Scientist: A methionine sits in a target loop, amid a site rich in arginines. The target is a zinc finger CGNR domain-containing protein from Streptosporangiaceae: MTLTALDGQRFRFDAGTLCLEFLLTGAIEPGERLREPADFVAWIGRSRLDVEGDVLAGQGDLVAAERLRGAIRHLAERAARREGYDTADLRALNEAAAAPPPVPVIGAALERGWSYPVTATQFLSAVARDAIELFSGPLVRRVRRCAGERCPLLFLDTSRPGNRRWCSMSRCGNRQKLRTRRA

The starting design is a 91-residue minibinder: GETYTREEAREIIREIMEDNAQQYLLAEEAEEFIRFFDRILADEGFFDEYMPEDDFKNFLKERLGLSESDAEDFYETYVNLVEEFRGALYN

Co-folded model of the target and the binder:
Amino acid sequence: MTLTALDGQRFRFDAGTLCLEFLLTGAIEPGERLREPADFVAWIGRSRLDVEGDVLAGQGDLVAAERLRGAIRHLAERAARREGYDTADLRALNEAAAAPPPVPVIGAALERGWSYPVTATQFLSAVARDAIELFSGPLVRRVRRCAGERCPLLFLDTSRPGNRRWCSMSRCGNRQKLRTRRA
Amino acid sequence: GETYTREEAREIIREIMEDNAQQYLLAEEAEEFIRFFDRILADEGFFDEYMPEDDFKNFLKERLGLSESDAEDFYETYVNLVEEFRGALYN
Repeated sequence: MTLTALDGQRFRFDAGTLCLEFLLTGAIEPGERLREPADFVAWIGRSRLDVEGDVLAGQGDLVAAERLRGAIRHLAERAARREGYDTADLRALNEAAAAPPPVPVIGAALERGWSYPVTATQFLSAVARDAIELFSGPLVRRVRRCAGERCPLLFLDTSRPGNRRWCSMSRCGNRQKLRTRRA
Repeated sequence: GETYTREEAREIIREIMEDNAQQYLLAEEAEEFIRFFDRILADEGFFDEYMPEDDFKNFLKERLGLSESDAEDFYETYVNLVEEFRGALYN
């Protein structure tokens, strides 16, 4: 996903998984991205689920999104620091995951798609289920927070060496090197 | 502090690309990438023209086993660094 920093720099960020990508709805300037249902519809269409058809979202979905996002952020921040967890965050995951996720379909040309409309409740269930898989499995050890000064970005390090330190090669990595040379 | 010689700019760009290679590639693959990138750096036209995107990305994917997404990130990083330093050579 392409992000824009405060200085106007555009850069690519790969969160590595759906649940960490979802944190971008409230982790990056200008802060909250889901202010009305139409924002959520647009977000779902940009997400890594490849939702191309009709999406339905309501006001209550914004409240549910904020709650689930907070739980995932807390879990991911603690995982990145190798710390324990709050059971309230686990309850939030389980509650969202209980709803049905988007329903996959297969077309006559064997193409994969979704049963439309996709609802925001279904989307939040997919996010929560992705978080359950991440935090309950061995990949939790690869949850990272960008090493850049004051960078809030959390990602799953899917690199083969497992040595990814920066949200983006072209943003926090470059800025650190340039500061070092100028000093 | 924002102006660089071409030699300084090449050195900084090399260091950044090497650090990225060490993060995303196994040690032997990172060394191979660095040799590849050193040939690009040595070109007198390094700041004037980019290596073609498909040639760059295909080396990373086919020779070094990177995903299309990571190969894209490497190329964009290289281009963005050249763009940034090209502007700083003439402040």

Colleague: That is target Met169, and the binder's first and fourth helices both rest against it. Every structure and outcome here comes from computational prediction, with nothing measured in an assay.

Scientist: The first round puts glutamate in place of Gln23, in the binder's first helix. The glutamine lies against target Asn163 and Arg164, with hydrogen bonds to Ser159 and the Arg165 backbone. Is that an improvement?

Colleague: Yes, a predicted improvement, and it becomes the baseline, the design that further replacements build on. Glu23 hydrogen-bonds to target Trp166 and forms a salt bridge with Lys177, while binder Asp19 switches its bridge from target Arg165 to Arg181. A negative charge probably suits this positive patch.

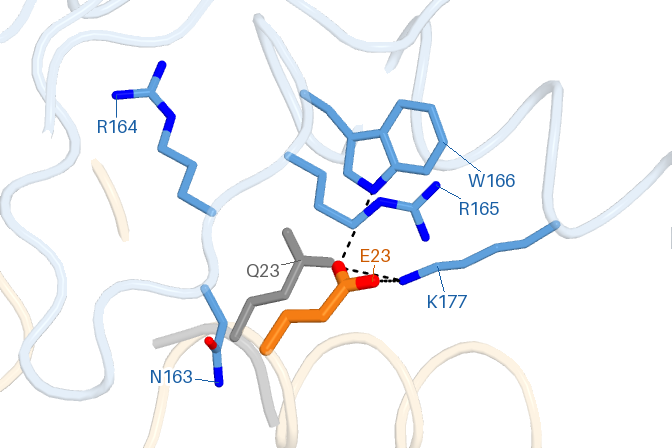
Glutamate (orange) in place of Gln23 (gray), with target Asn163, Arg164, Arg165, Trp166 and Lys177 in blue. The close-ups each come from a single predicted structure, whose polar contacts are dashed; the text follows the consensus of the predictions, so the two can differ.

Scientist: Next door, glutamate goes in place of Gln22, which only grazes target Asn163. An upgrade or a downgrade?

Colleague: A sideways move in the prediction, so Gln22 stays. The glutamate merely brushes target Pro161 and Asn163, and its charge seems to lack a partner.

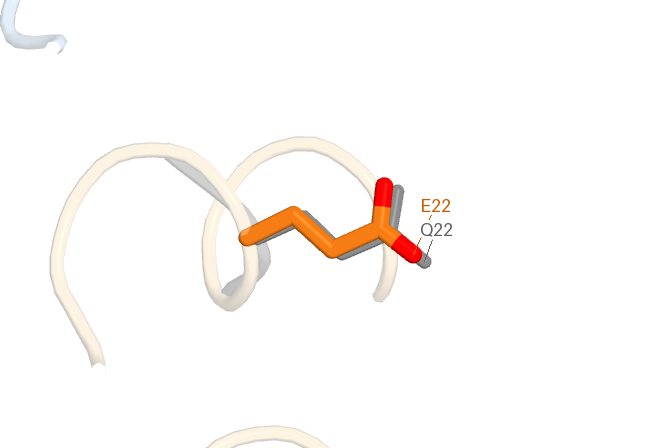
Glutamate in place of Gln22, with no target residue near enough to draw.

Scientist: In the binder's fourth helix, Thr77 rests on target Met169 and Ser170, hydrogen-bonding to the serine's backbone. What does histidine in place of Thr77 do to affinity?

Colleague: It sharply reduces predicted affinity. No reliable bound arrangement emerges, so crowding by the ring is only a guess.

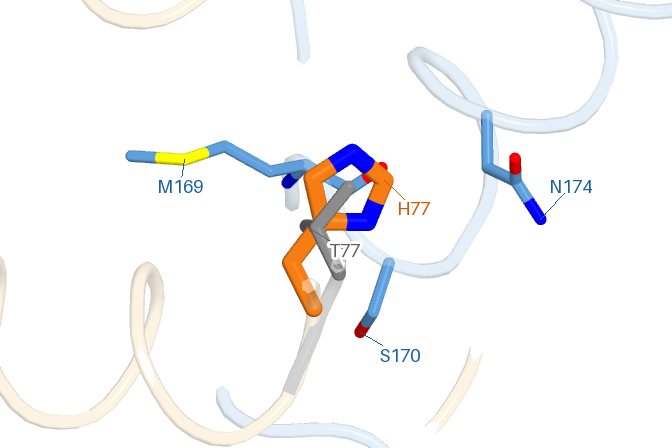
Histidine in place of Thr77, with target Met169, Ser170 and Asn174.

Scientist: Take leucine in place of Asp19, a first-helix residue that touches target Lys177 and pairs with Arg181. Gain, loss or neutral?

Colleague: A predicted loss. The complex is too uncertain to read contacts from, but leucine cannot form a salt bridge, which may explain the drop.

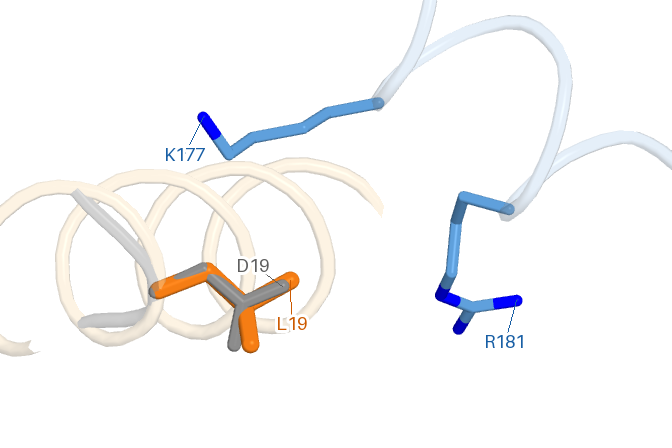
Leucine in place of Asp19, with target Lys177 and Arg181.

Scientist: Does alanine in place of Thr77, the residue against target Met169 and Ser170, improve or worsen binding?

Colleague: It improves predicted binding and joins Glu23 in the baseline. Ala77 keeps that packing, and its backbone hydrogen-bonds to target Asn174. Binder Asn80 now bonds to the target's Ser170 backbone. A small, helix-friendly side chain probably lets the helix settle closer.

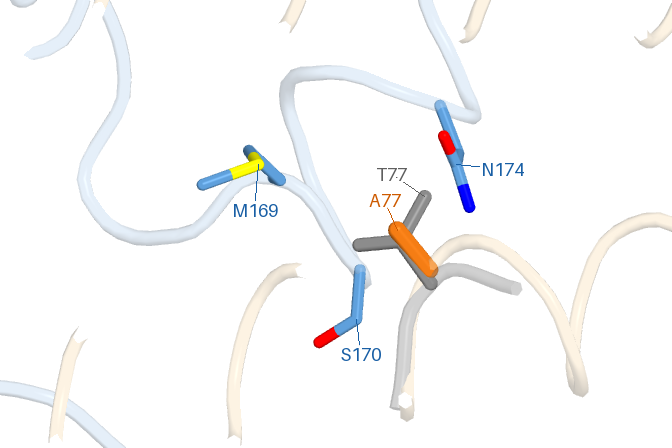
Alanine in place of Thr77, with target Met169, Ser170 and Asn174.

Scientist: Is proline in place of Ala77, with those contacts to target Met169, Ser170 and Asn174, an improvement?

Colleague: No, it is a computed step backward. Proline keeps the contacts, but binder Asp73 leaves target Ser168 and Met169 and pairs with Arg12. Proline lacks the backbone hydrogen a helix relies on, so it may distort the preceding turn.

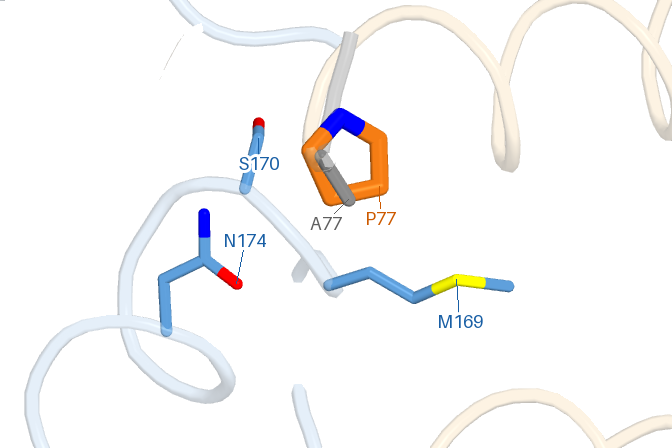
Proline in place of Ala77, with target Met169, Ser170 and Asn174.

Scientist: On the same helix, aspartate goes in place of Glu76, which leans on target Arg12. Upgrade or downgrade?

Colleague: Neither, as modelled, and Glu76 stays. Binder Asp76 and Glu53 both form salt bridges with target Arg12, yet the added contacts bring no clear benefit.

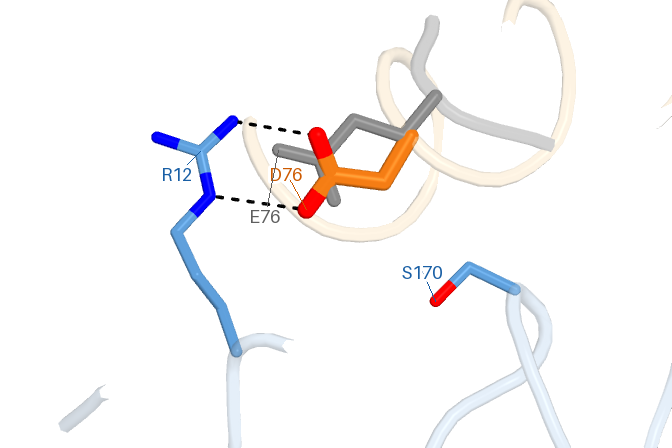
Aspartate in place of Glu76, with target Arg12 and Ser170.

Scientist: This round makes two fourth-helix replacements: valine in place of Ser69, which hardly reaches target Asp14, and methionine in place of Phe74, which sits against target Met169. What happens to affinity?

Colleague: Predicted affinity rises greatly, and both enter the baseline. Val69 now rests on target Asp14, and Met74 keeps the contact with Met169. A flexible methionine may fit there better than a rigid ring, or valine may add useful packing, but neither can be credited separately.

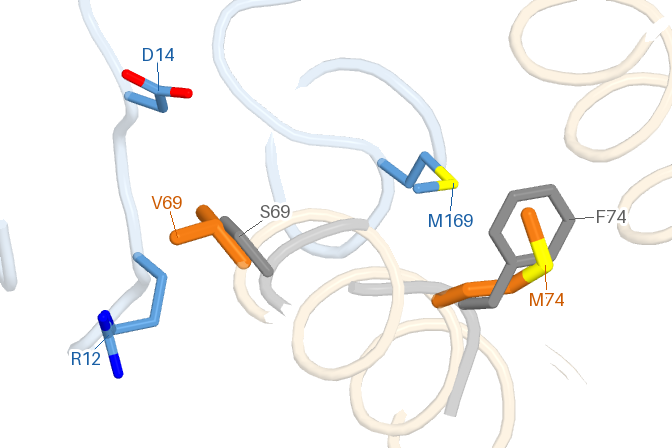
Valine in place of Ser69 and methionine in place of Phe74, with target Arg12, Asp14 and Met169.

Scientist: How would you label arginine in place of Asp19, which still touches target Lys177 and bridges to Arg181?

Colleague: A large predicted loss. Arg19 touches target Lys177, but the bridge is gone and its positive charge lies near Arg165. Repulsion probably adds to the cost of removing the acid.

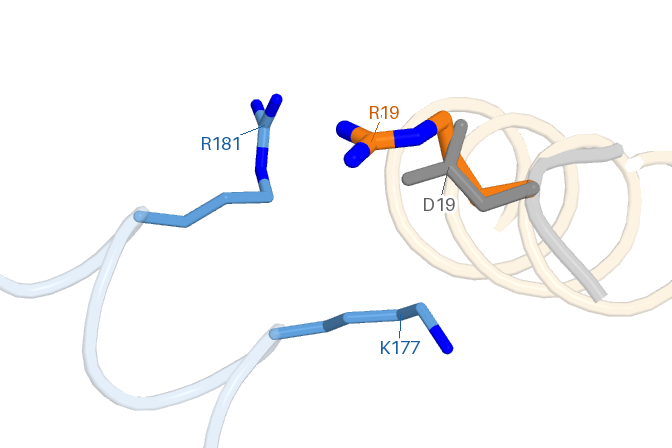
Arginine in place of Asp19, with target Lys177 and Arg181.

Scientist: And does glutamate in place of Asp19, starting from the same contacts, improve or worsen binding?

Colleague: Neither; the prediction looks neutral, so Asp19 stays. Glu19 preserves the contact with target Lys177 and the bridge to Arg181. Together with leucine and arginine, this suggests that charge matters more here than length.

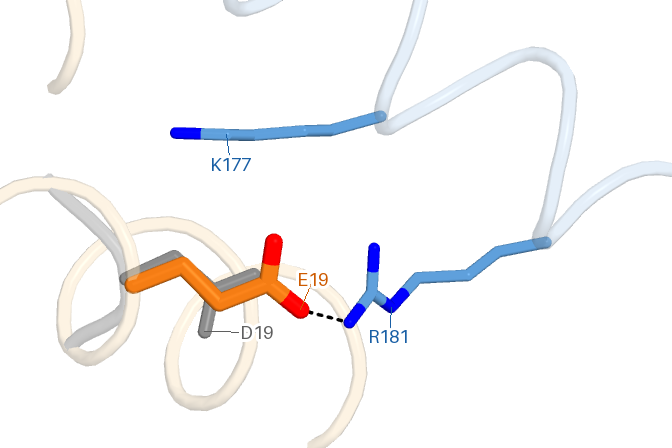
Glutamate in place of Asp19, with target Lys177 and Arg181.

Scientist: In the first helix, binder Ile16 nestles against target Lys177, Leu178 and Arg181. Does tryptophan in place of Ile16 beat the baseline?

Colleague: No, it is predicted to be a long step backward. Tryptophan touches the same residues, but binder Glu15 and Asp19 lose their bridges to target Arg181, and Glu23 its bond to target Trp166. The bulky ring probably pushes these polar partners apart.

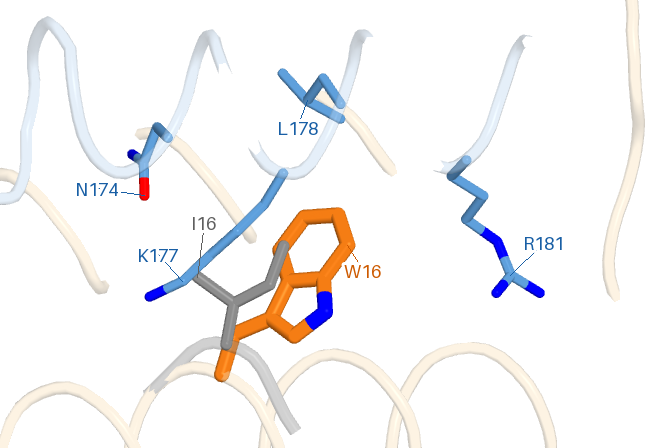
Tryptophan in place of Ile16, with target Asn174, Lys177, Leu178 and Arg181.

Scientist: Is valine in place of Ala77, which meets target Met169 and Ser170 and bonds to Asn174, an upgrade or a downgrade?

Colleague: A steep computed downgrade. Valine keeps the packing but loses the bond to target Asn174, and binder Asn80, Leu81 and Glu84 also lose contacts. It is branched like the original threonine and cannot make threonine's side-chain hydrogen bond, so it may crowd the spot without compensation.

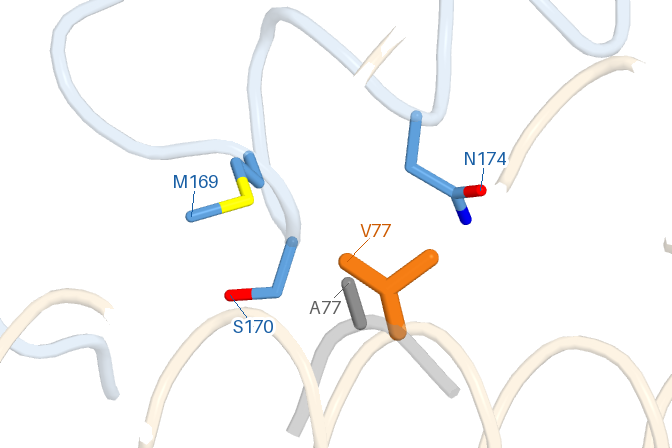
Valine in place of Ala77, with target Met169, Ser170 and Asn174.

Scientist: What does proline in place of Glu23, the partner of target Trp166 and Lys177, do to affinity?

Colleague: It reduces expected affinity. Pro23 gives up those partners to lie against target Asn163, and binder Asp19 loses its bridge to Arg181. The missing charge and strain in the helix could both contribute.

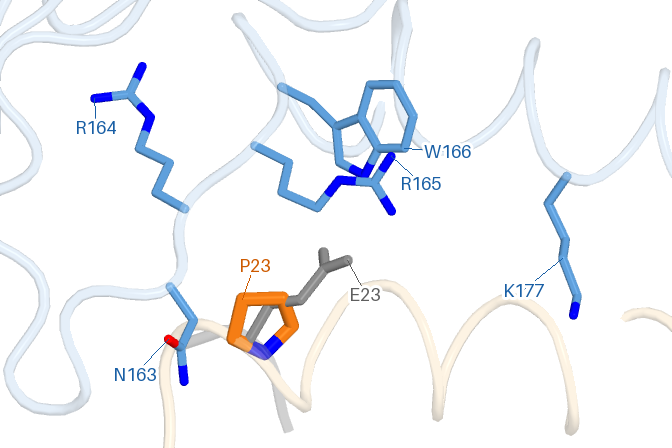
Proline in place of Glu23, with target Asn163, Arg164, Arg165, Trp166 and Lys177.

Scientist: Late in the fourth helix, lysine goes in place of Ala88, which just skims target Arg182. Gain, loss or neutral?

Colleague: Neutral by prediction, and Ala88 stays. Lysine brings a like charge near target Arg182, but perhaps has room to move at this edge of the interface.

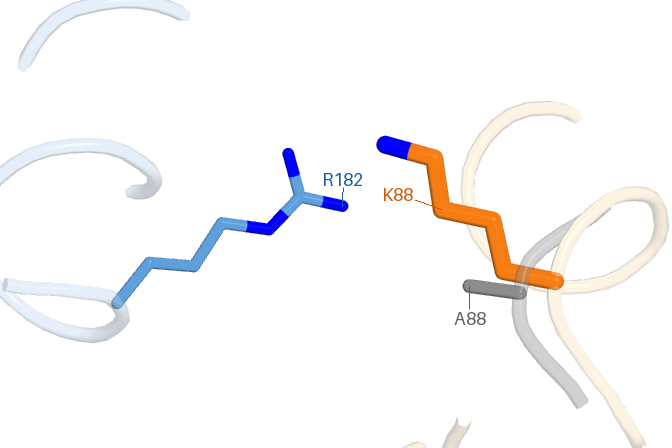
Lysine in place of Ala88, with target Arg182.

Scientist: Now take glutamate in place of Leu26, a loop residue against target Arg160, with phenylalanine in place of Asn80, which bonds to the target's Ser170 backbone. Does binding improve or worsen?

Colleague: Modelled binding worsens. Glu26 touches target Arg160 without forming a salt bridge, and Phe80 trades the hydrogen bond for packing against target Asn174. That lost bond may matter, but either replacement could be responsible.

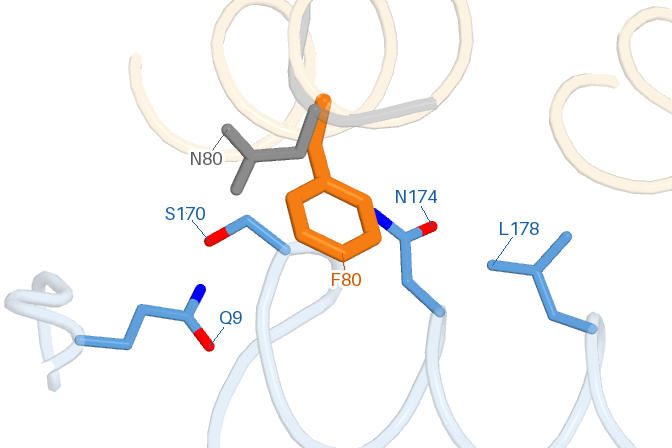
Phenylalanine in place of Asn80, with target Gln9, Ser170, Asn174 and Leu178.

Scientist: Another pair puts tryptophan in place of Glu15, which bridges from the first helix to target Arg181, and lysine in place of Ala77, against target Met169, Ser170 and Asn174. An improvement?

Colleague: No, a major predicted setback, with no trustworthy placement of the binder. Crowding at position 77 would fit earlier rounds, though removing the acid at 15 may also hurt.

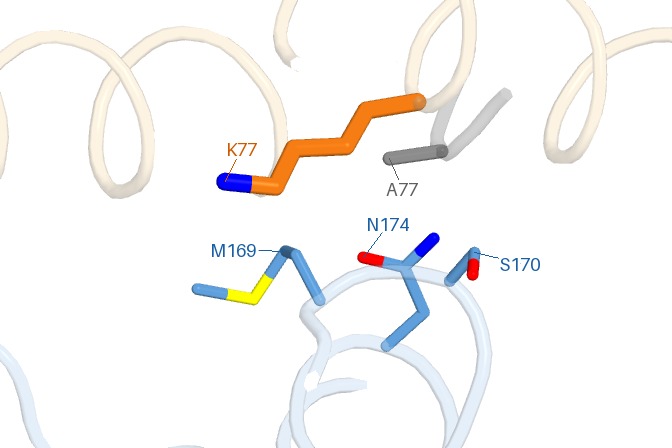
Lysine in place of Ala77, with target Met169, Ser170 and Asn174.

Scientist: Is asparagine in place of Glu76, which in this baseline only brushes target Ser170, an upgrade or a downgrade?

Colleague: A computed sideways move, so the baseline holds. Asparagine makes equally faint contact, suggesting that this position contributes little.

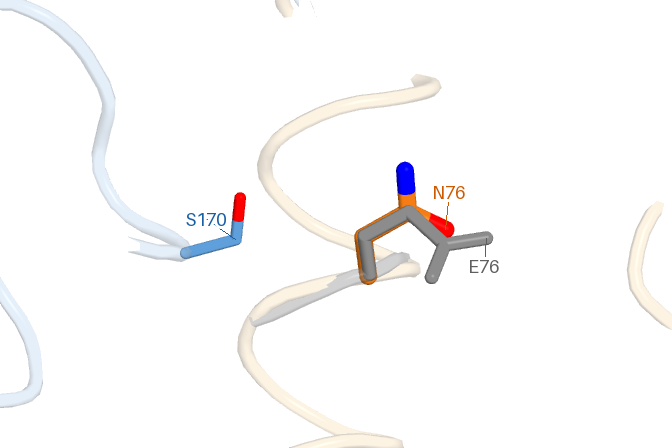
Asparagine in place of Glu76, with target Ser170.

Scientist: In the second helix, binder Glu29 forms a salt bridge with target Arg160. What does aspartate in place of Glu29 do to affinity?

Colleague: It leaves predicted affinity about the same, and Glu29 stays. The shorter acid still makes the bridge, which is probably why.

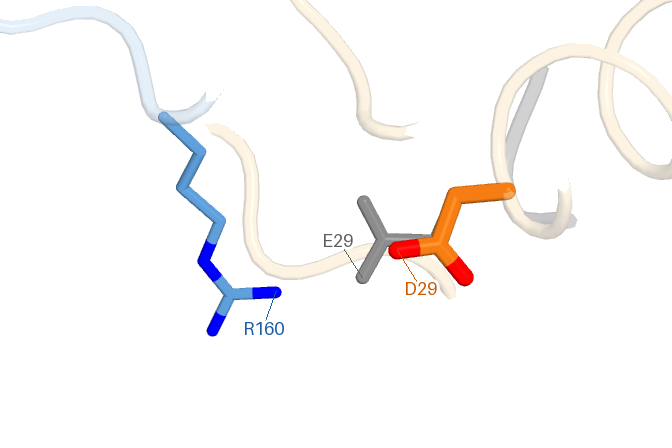
Aspartate in place of Glu29, with target Arg160.

Scientist: Which design comes out best overall?

Colleague: The one carrying Glu23, Val69, Met74 and Ala77, predicted to bind far better than the start: GETYTREEAREIIREIMEDNAQEYLLAEEAEEFIRFFDRILADEGFFDEYMPEDDFKNFLKERLGLSEVDAEDMYEAYVNLVEEFRGALYN

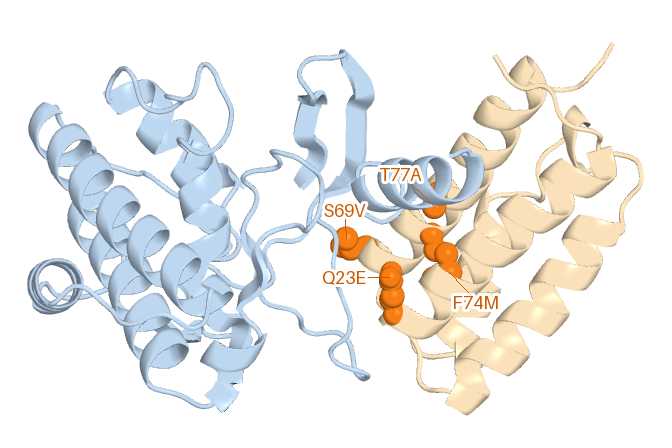
The final complex, with the target pale blue, the binder pale orange and side chains that differ from the start as orange spheres.

Scientist: So what does this target want from a binder?

Colleague: The predictions favor acids along the binder's first helix, facing target Lys177 and Arg181: glutamate at 23 and either acid at 19, beside a moderately sized hydrophobic residue such as Ile16. On the fourth helix they favor a small alanine at 77 against target Met169 and Ser170, and Val69 and Met74 as a pair. Binder Asp73 and Asn80 hydrogen-bond to that same target loop, Leu81 and Phe85 cover target Leu178, and either acid at 29 reaches target Arg160.

They disfavor a hydrophobic or positive residue at 19, a bulky ring at 16, proline at 23 or 77, and branched or large side chains at 77. The replacements tried at the fringe positions 22, 76 and 88 make little predicted difference.